# Design review of a minibinder against a Bacillota HD domain-containing protein

Target sequence, possibly one domain of the protein: MNRIKKILHHKIYLDCLQKLKEFEKDREFCKHTLEHFIDVARIMYIMALENDDNIDKELIYAAGLLHDVGRVKEYENGTPHNIAGLDIIRKIMNDAGFYENEINQVLNAVENHRDENGGRDLLSKYLYEADKKSRNCFCCMAYDKCKWSEEEKNRSITK

Starting binder, 87 residues: SDEDEEDEEDDEGLSPEERRKRIRRLIRMVRRQLKYLFKKLDADDENREALEEYKREFEEAKKNGDLEKLREVRKKLQKLRAKSWPH

Predicted starting complex, target first:
Amino acid sequence: MNRIKKILHHKIYLDCLQKLKEFEKDREFCKHTLEHFIDVARIMYIMALENDDNIDKELIYAAGLLHDVGRVKEYENGTPHNIAGLDIIRKIMNDAGFYENEINQVLNAVENHRDENGGRDLLSKYLYEADKKSRNCFCCMAYDKCKWSEEEKNRSITK
Amino acid sequence: SDEDEEDEEDDEGLSPEERRKRIRRLIRMVRRQLKYLFKKLDADDENREALEEYKREFEEAKKNGDLEKLREVRKKLQKLRAKSWPH
Repeated sequence: MNRIKKILHHKIYLDCLQKLKEFEKDREFCKHTLEHFIDVARIMYIMALENDDNIDKELIYAAGLLHDVGRVKEYENGTPHNIAGLDIIRKIMNDAGFYENEINQVLNAVENHRDENGGRDLLSKYLYEADKKSRNCFCCMAYDKCKWSEEEKNRSITK
Repeated sequence: SDEDEEDEEDDEGLSPEERRKRIRRLIRMVRRQLKYLFKKLDADDENREALEEYKREFEEAKKNGDLEKLREVRKKLQKLRAKSWPH
């Protein structure tokens, strides 16, 4: 996981994490923290293992760790986060030593991760599903205020 | 572009033209934030009244070329976004 170590120590990534923490310190809904991003990545990897998929582990973790970095710009100027982060993701992944085809797979997955019918590749599908499955609705203090349907809320742990 | 996504708060020594460029950039940023929030917050959302007020503040600040007020509205919208449901 040498390339993941490079992402986690990347100055731009650490700056994004700190800015998200500050923007969301008083947020009562799901926060976008490093713990959340790691959880998404692990759920994605569990899904890949359960389906016997041959997706590179570092590629899965890169997608999970990076998928919400665009929320910084979304907070700052309103650009949708699935688009706003694409240049930052490209730079971080390039500096971490990912190949162009790997970078493009993560960019596509991130761009489409809020669209149920978006990306058709396994990485895009896993990111979308894992992001939804990562939500700890069963212990959320904002459960009743949250506008997700009962069907969309996670009443238990499935991965 | 990157220029549209940054605001530099150091106003010291700005020419009138440079000041107008910063105002235009802030107007674009705030307009995008308003569009996003109006799309995501239903008319009956508890935060909708605050959003409507911040839109009125934006329109007045835009009309007056009020750089500091535009920055205030932008920060209010950032806080509203963070405490609102849209994920």

The target's site combined a helical stretch (Arg71, Glu74, Tyr75, Glu76, Asn77) and the adjoining Gly78 with loops bearing Arg27, Phe29, Cys146, Lys147 and Trp148. The starting binder met the helical stretch with its first and third helices and reached the loops with its C-terminal tail.

Every structure and binding outcome here was computed, and none was measured. Each mutant was made from the incumbent, the best design so far, and compared with it. All replacements were in the binder, and target residues are marked as such.

## Alanine in place of Glu49, phenylalanine in place of Trp85

Our model estimated that this pair left binding about the same, so the incumbent stayed. Position 49 made no steady contact either way. Phe85 lost tryptophan's packing against target Phe29, Cys146, Lys147 and Trp148, but binder Pro86 took up the first two, perhaps compensating.

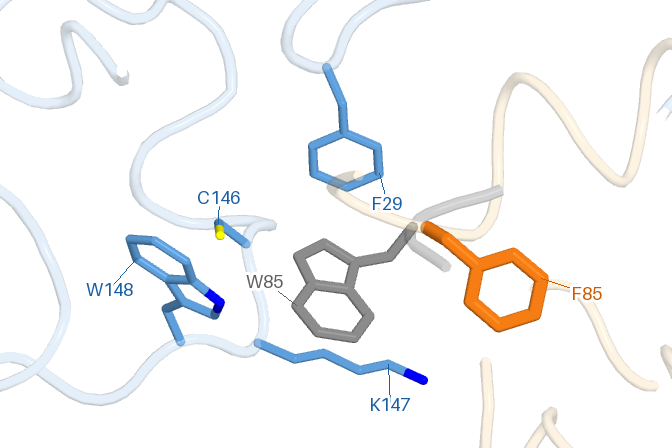
Phenylalanine (new, orange) in place of Trp85 (old, gray), with target Phe29, Cys146, Lys147 and Trp148 (blue). These views use one predicted model apiece and draw its polar contacts as dashes; the text counts only contacts that most of the models share.

## Aspartate in place of Glu3, methionine in place of Gln33

The thing to know about this pair is that it strengthened the predicted interaction and was carried forward. Gln33 had hydrogen-bonded to the backbone of target Tyr75, whereas the flexible, nonpolar methionine lay against target Asn77, which Asp3 only grazed. Binder Tyr36 also gained a hydrogen bond to target Glu74. Neither replacement was tested alone.

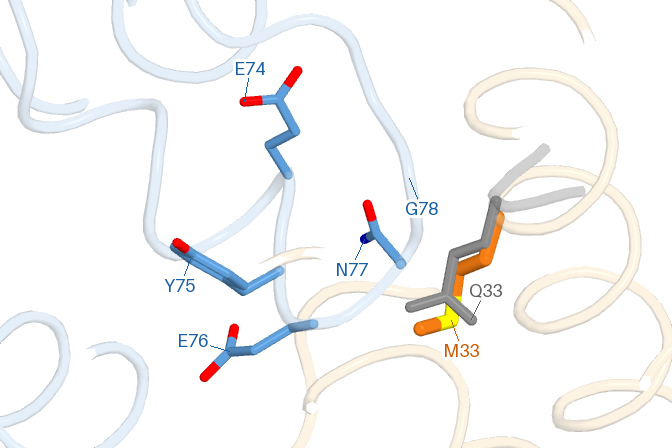
Methionine in place of Gln33, with target Glu74 through Gly78.

## Asparagine in place of Asp3, glutamate in place of Arg74

With these replacements, the binder was predicted to bind far less readily, and they were dropped. It could not be placed reliably on the target. Arg74 had hydrogen-bonded to the backbone of target Glu76; glutamate could not donate that bond and may have been repelled.

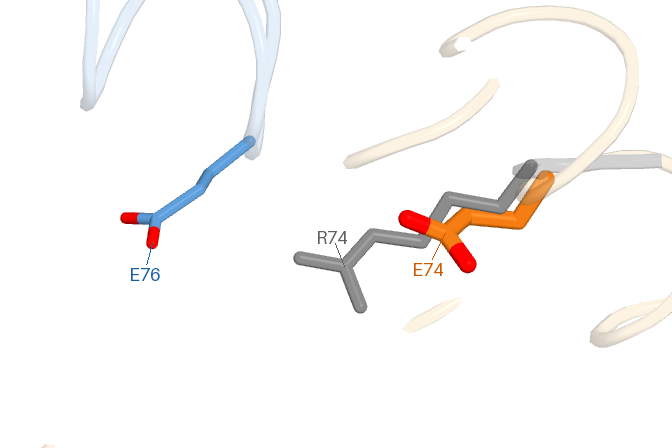
Glutamate in place of Arg74, overlaid on the incumbent's pose, with target Glu76.

## Histidine in place of Met29, leucine in place of Tyr36, alanines in place of Leu51 and Glu68

Our model estimated that this set boosted binding, making it the incumbent. His29 kept methionine's packing against target Asn77, and Leu36 still rested on target Glu74 without tyrosine's hydrogen bond. The alanines made no steady target contact. These contacts did not explain the gain.

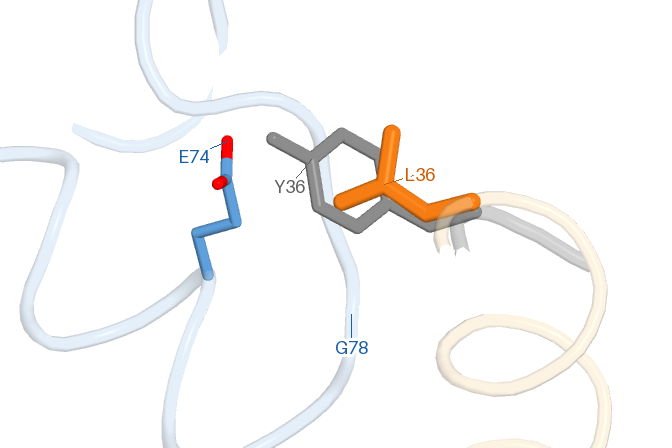
Leucine in place of Tyr36, with target Glu74 and Gly78.

## Lysine in place of His29, glutamine in place of Met33

This pair greatly weakened the predicted interaction and was discarded. Both old residues had packed against target Asn77, and the mutant had no dependable pose. More polar side chains may have spoiled that patch, although the starting design had accommodated Gln33.

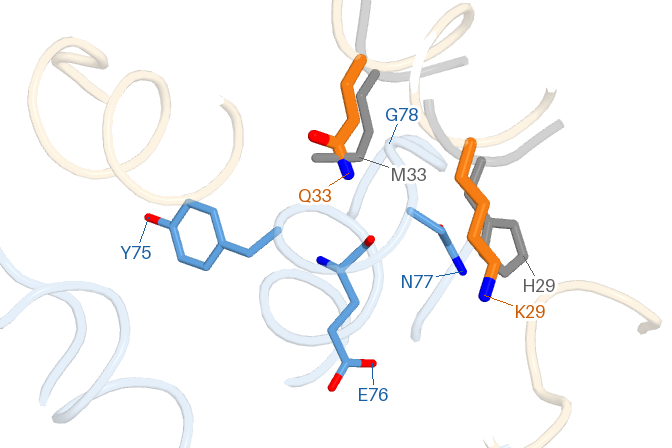
Lysine in place of His29 and glutamine in place of Met33, with target Tyr75 through Gly78.

## Glutamine in place of Glu6, valine in place of Arg32, asparagine in place of Glu46, proline in place of Ser84

So changed, the binder was expected to bind far less readily, and the incumbent stood. Glu6 and Glu46 had formed salt bridges with target Lys19 and Lys145, Arg32 had hydrogen-bonded to the backbone of target Asn77, and Ser84 had brushed target Phe29. With the mutant's placement uncertain, no single loss could be blamed.

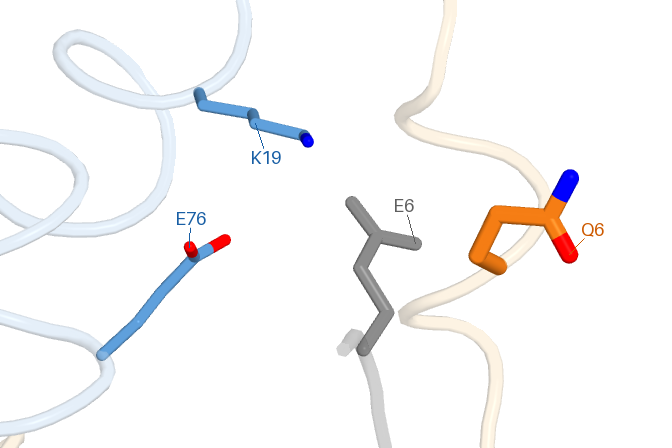
Glutamine in place of Glu6, overlaid on the incumbent's pose, with target Lys19 and Glu76.

## Asparagine in place of Asp42, phenylalanine in place of Ala82

Our model estimated that this pair sharply diminished binding, and neither was kept. No convincing complex emerged. Asparagine removed the charge that had paired with target Lys147, while phenylalanine may have been too large where Ala82 had nestled against target Tyr75 and Arg27.

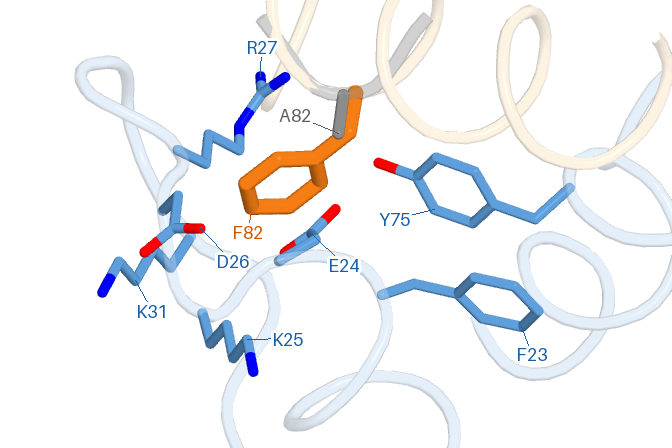
Phenylalanine in place of Ala82, overlaid on the incumbent's pose, with target Phe23, Arg27 and Tyr75.

## Leucine in place of Lys40

The thing to know about this replacement is that it strengthened the predicted interaction by itself, giving a new incumbent. Lys40, on the first helix, had held a positive charge near target Arg114. Neutral leucine lightly touched target Lys147, and binder His87 gained contacts with target Arg114. Relief of charge repulsion was the likely benefit.

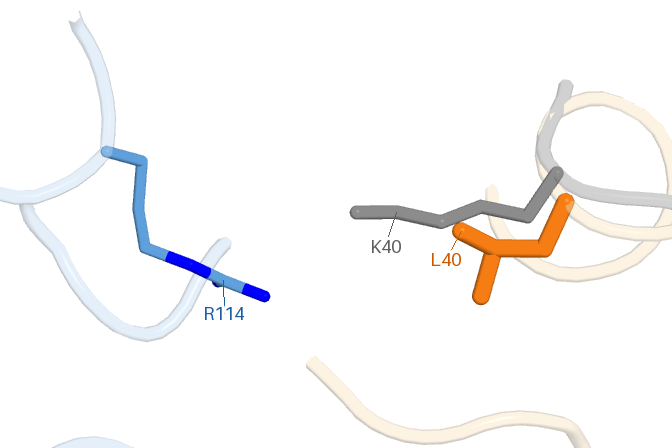
Leucine in place of Lys40, with target Arg114.

## Histidine in place of Leu36

Carrying this histidine, the binder was predicted to bind less readily, so leucine stayed. Leucine had packed against target Glu74, which histidine scarcely reached, and binder Met33 lost its contact with target Gly78. The polar ring seemed to loosen the first helix's fit.

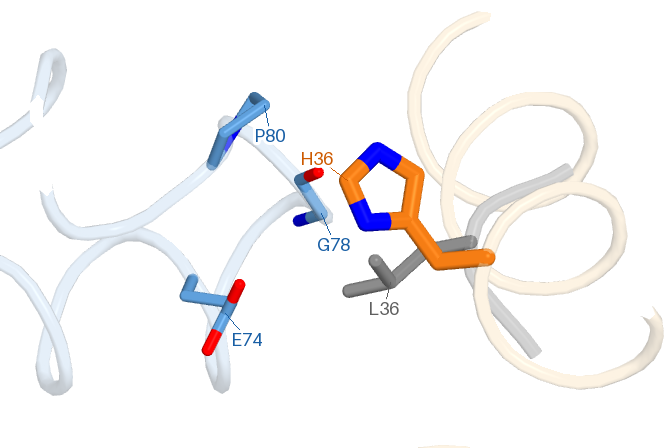
Histidine in place of Leu36, with target Glu74, Gly78 and Pro80.

## Isoleucine in place of Met33, phenylalanine in place of Leu36, proline in place of Asp42, arginine in place of Lys83

Our model estimated that this set greatly diminished binding, and it was set aside. It reshaped side chains lying against target Glu74, Asn77 and Gly78 and removed the charge paired with target Lys147. Without a trustworthy pose, the cause remained open.

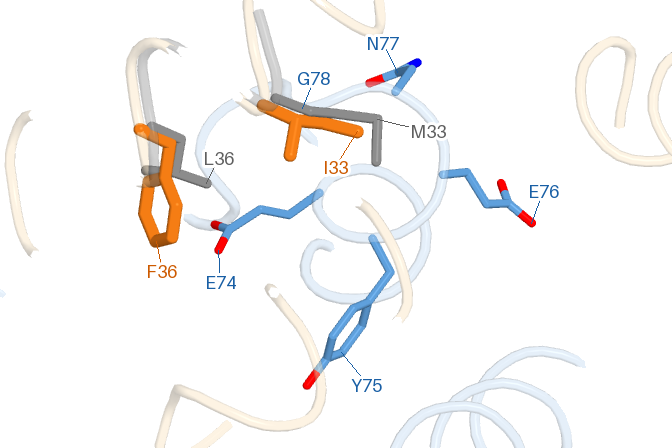
Isoleucine in place of Met33 and phenylalanine in place of Leu36, overlaid on the incumbent's pose, with target Glu74 through Gly78.

## Glycine in place of Trp85, aspartate in place of His87

These tail replacements strengthened the modelled interaction and were carried forward. Glycine gave up tryptophan's broad packing, but binder Pro86 gained contact with target Cys146. Asp87 exchanged histidine's hydrogen bonds to target Arg71 and Arg114 for a salt bridge with the former. Glycine's flexibility may have helped the acid reach, though the two effects were not separated.

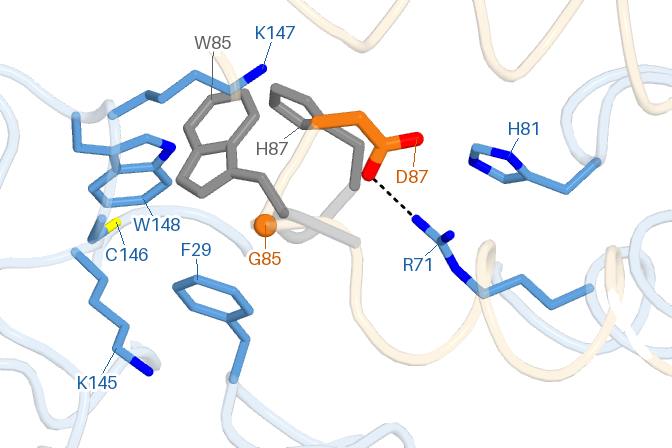
Glycine in place of Trp85 and aspartate in place of His87, with target Phe29, Arg71, Cys146 and Trp148.

## Phenylalanine in place of Arg81

With this replacement, the binder was predicted to bind far less readily, and arginine was retained. Phenylalanine packed against target Glu74 and Tyr75 but lost arginine's salt bridge to the glutamate. Binder Gln78 and Ser84 also lost hydrogen bonds to target Tyr75 and Arg27. The bridge apparently outweighed any repulsion from nearby target Arg27 and Arg71.

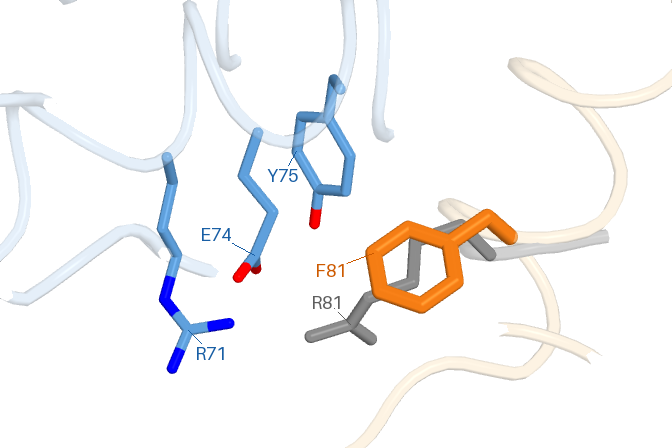
Phenylalanine in place of Arg81, with target Arg71, Glu74 and Tyr75.

## Serine in place of Arg32, arginine in place of Gln78, tryptophan in place of Ala82, tyrosine in place of Asp87

Our model estimated that this set severely diminished binding, and the incumbent held. The old residues had made polar contacts with target Asn77, Tyr75, Arg27 and Arg71, respectively. The mutant found no reliable position, and any of the replacements could have contributed.

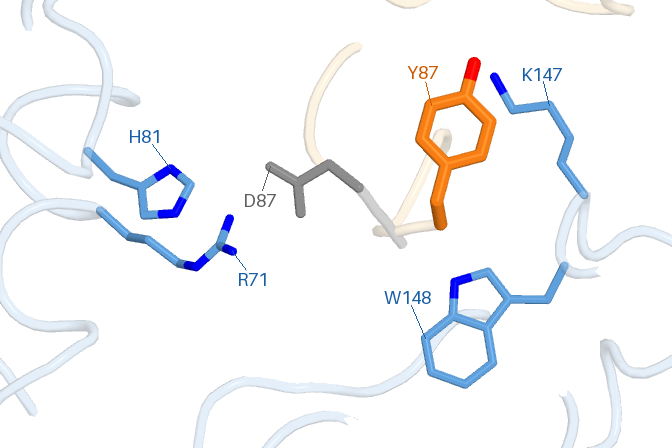
Tyrosine in place of Asp87, overlaid on the incumbent's pose, with target Arg71, His81 and Trp148.

## Arginine in place of Lys83

The thing to know about this replacement is that it left the predicted interaction essentially alone, so lysine stayed. Both long, positive side chains only skimmed target Phe29 from the third helix.

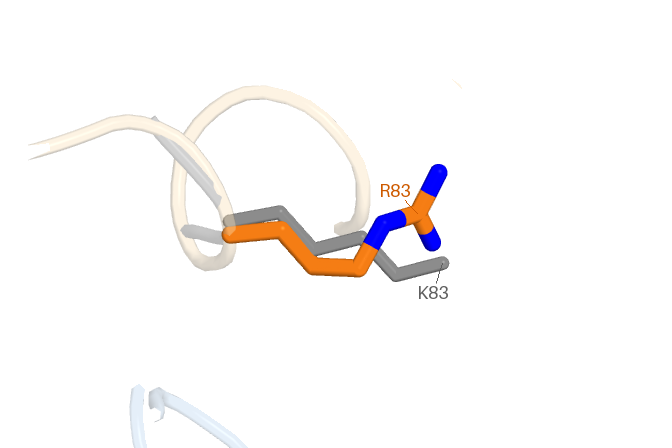
Arginine in place of Lys83, with no target residue near enough to draw.

## Phenylalanine in place of Lys83

Given phenylalanine here, the binder was expected to bind far less readily, and the mutant was dropped. Its placement was uncertain, which lysine's slight contact with target Phe29 did not explain. Since arginine was tolerated, the position may have needed charge or flexibility.

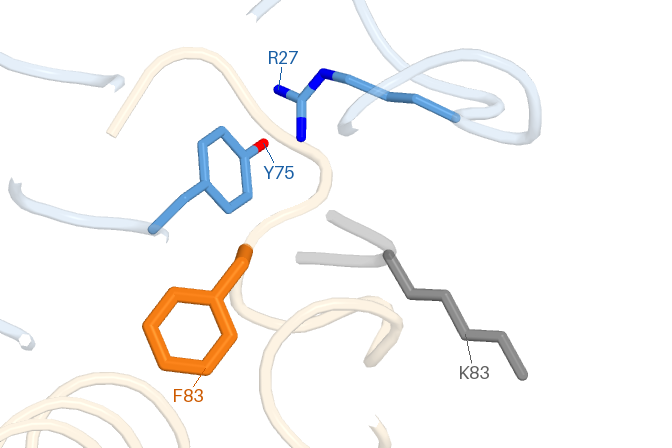
Phenylalanine in place of Lys83, overlaid on the incumbent's pose, with target Arg27 and Tyr75.

## Aspartate in place of Glu6, histidine in place of Arg32, tryptophan in place of Ala82, isoleucine in place of Gly85

Our model estimated that this set greatly diminished binding, and it was not kept. No credible pose formed. Crowding beside target Tyr75 and loss of Arg32's hydrogen bond to target Asn77 were again plausible causes, neither of them isolated.

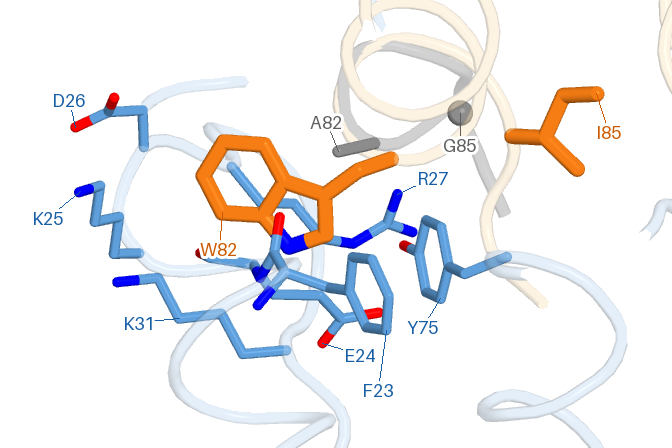
Tryptophan in place of Ala82 and isoleucine in place of Gly85, overlaid on the incumbent's pose, with target Phe23, Arg27 and Tyr75.

## Leucine in place of Asp3, asparagine in place of Arg74, valine in place of Pro86, serine in place of Asp87

These replacements sharply weakened the computed interaction and were discarded. The pose was unresolved. Asp3 and Arg74 had been marginal contacts, whereas Pro86 had lain against target Phe29, Cys146 and Trp148 and Asp87 had paired with target Arg71, making the tail the likelier cause.

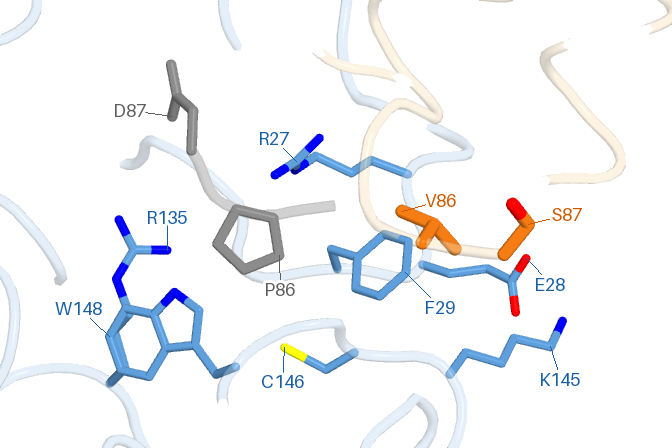
Valine in place of Pro86 and serine in place of Asp87, overlaid on the incumbent's pose, with target Phe29, Cys146 and Trp148.

## Lysine in place of Arg81

With lysine here, the binder was predicted to bind much as before, and the incumbent remained. Lysine preserved the salt bridge to target Glu74 and the packing against target Tyr75, suggesting that positive charge was what phenylalanine had lacked.

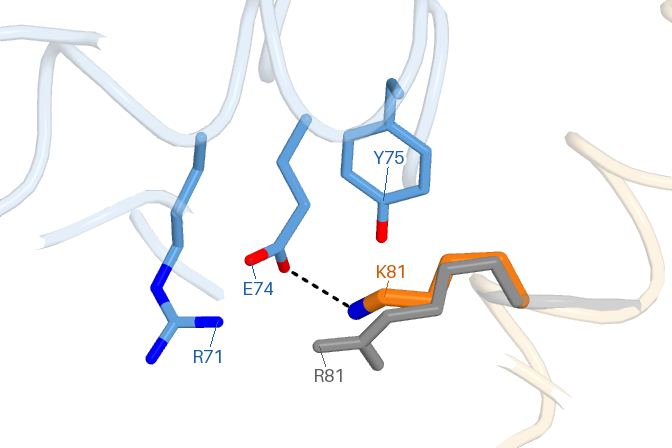
Lysine in place of Arg81, with target Arg71, Glu74 and Tyr75.

## The final design and what the predictions favored

The best design was the mutant that introduced Gly85 and Asp87: SDDDEEDEEDDEGLSPEERRKRIRRLIRHVRRMLKLLFKLLDADDENREAAEEYKREFEEAKKNGDLAKLREVRKKLQKLRAKSGPD

It also carried Asp3, His29, Met33, Leu36, Leu40, Ala51 and Ala68. Its interface was modelled with confidence, and its predicted binding was far better than the starting design's.

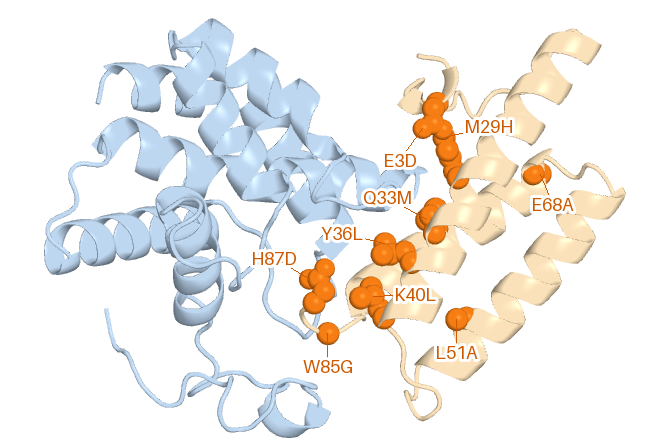
The final complex, with the target pale blue, the binder pale orange and side chains differing from the start as orange spheres.

The clearest preferences came from single replacements. The predictions favored arginine or lysine at binder position 81, facing target Glu74, and leucine over lysine at position 40, near target Arg114. They also favored leucine over histidine at position 36, and lysine or arginine over phenylalanine at position 83.

Combined replacements gave more tentative guidance. On the binder's first helix, the predictions favored His29, Arg32 and Met33 for packing and hydrogen bonding around target Asn77 and Gly78. On its third, they favored a hydrogen-bonding Gln78 and a small Ala82 against target Tyr75. In its tail, they favored a flexible Gly85, Pro86 against the target's aromatic loop residues, and an acid at position 87 for target Arg71. The changes to avoid were aromatic side chains at binder positions 81 to 83 and the removal of several established contacts at once.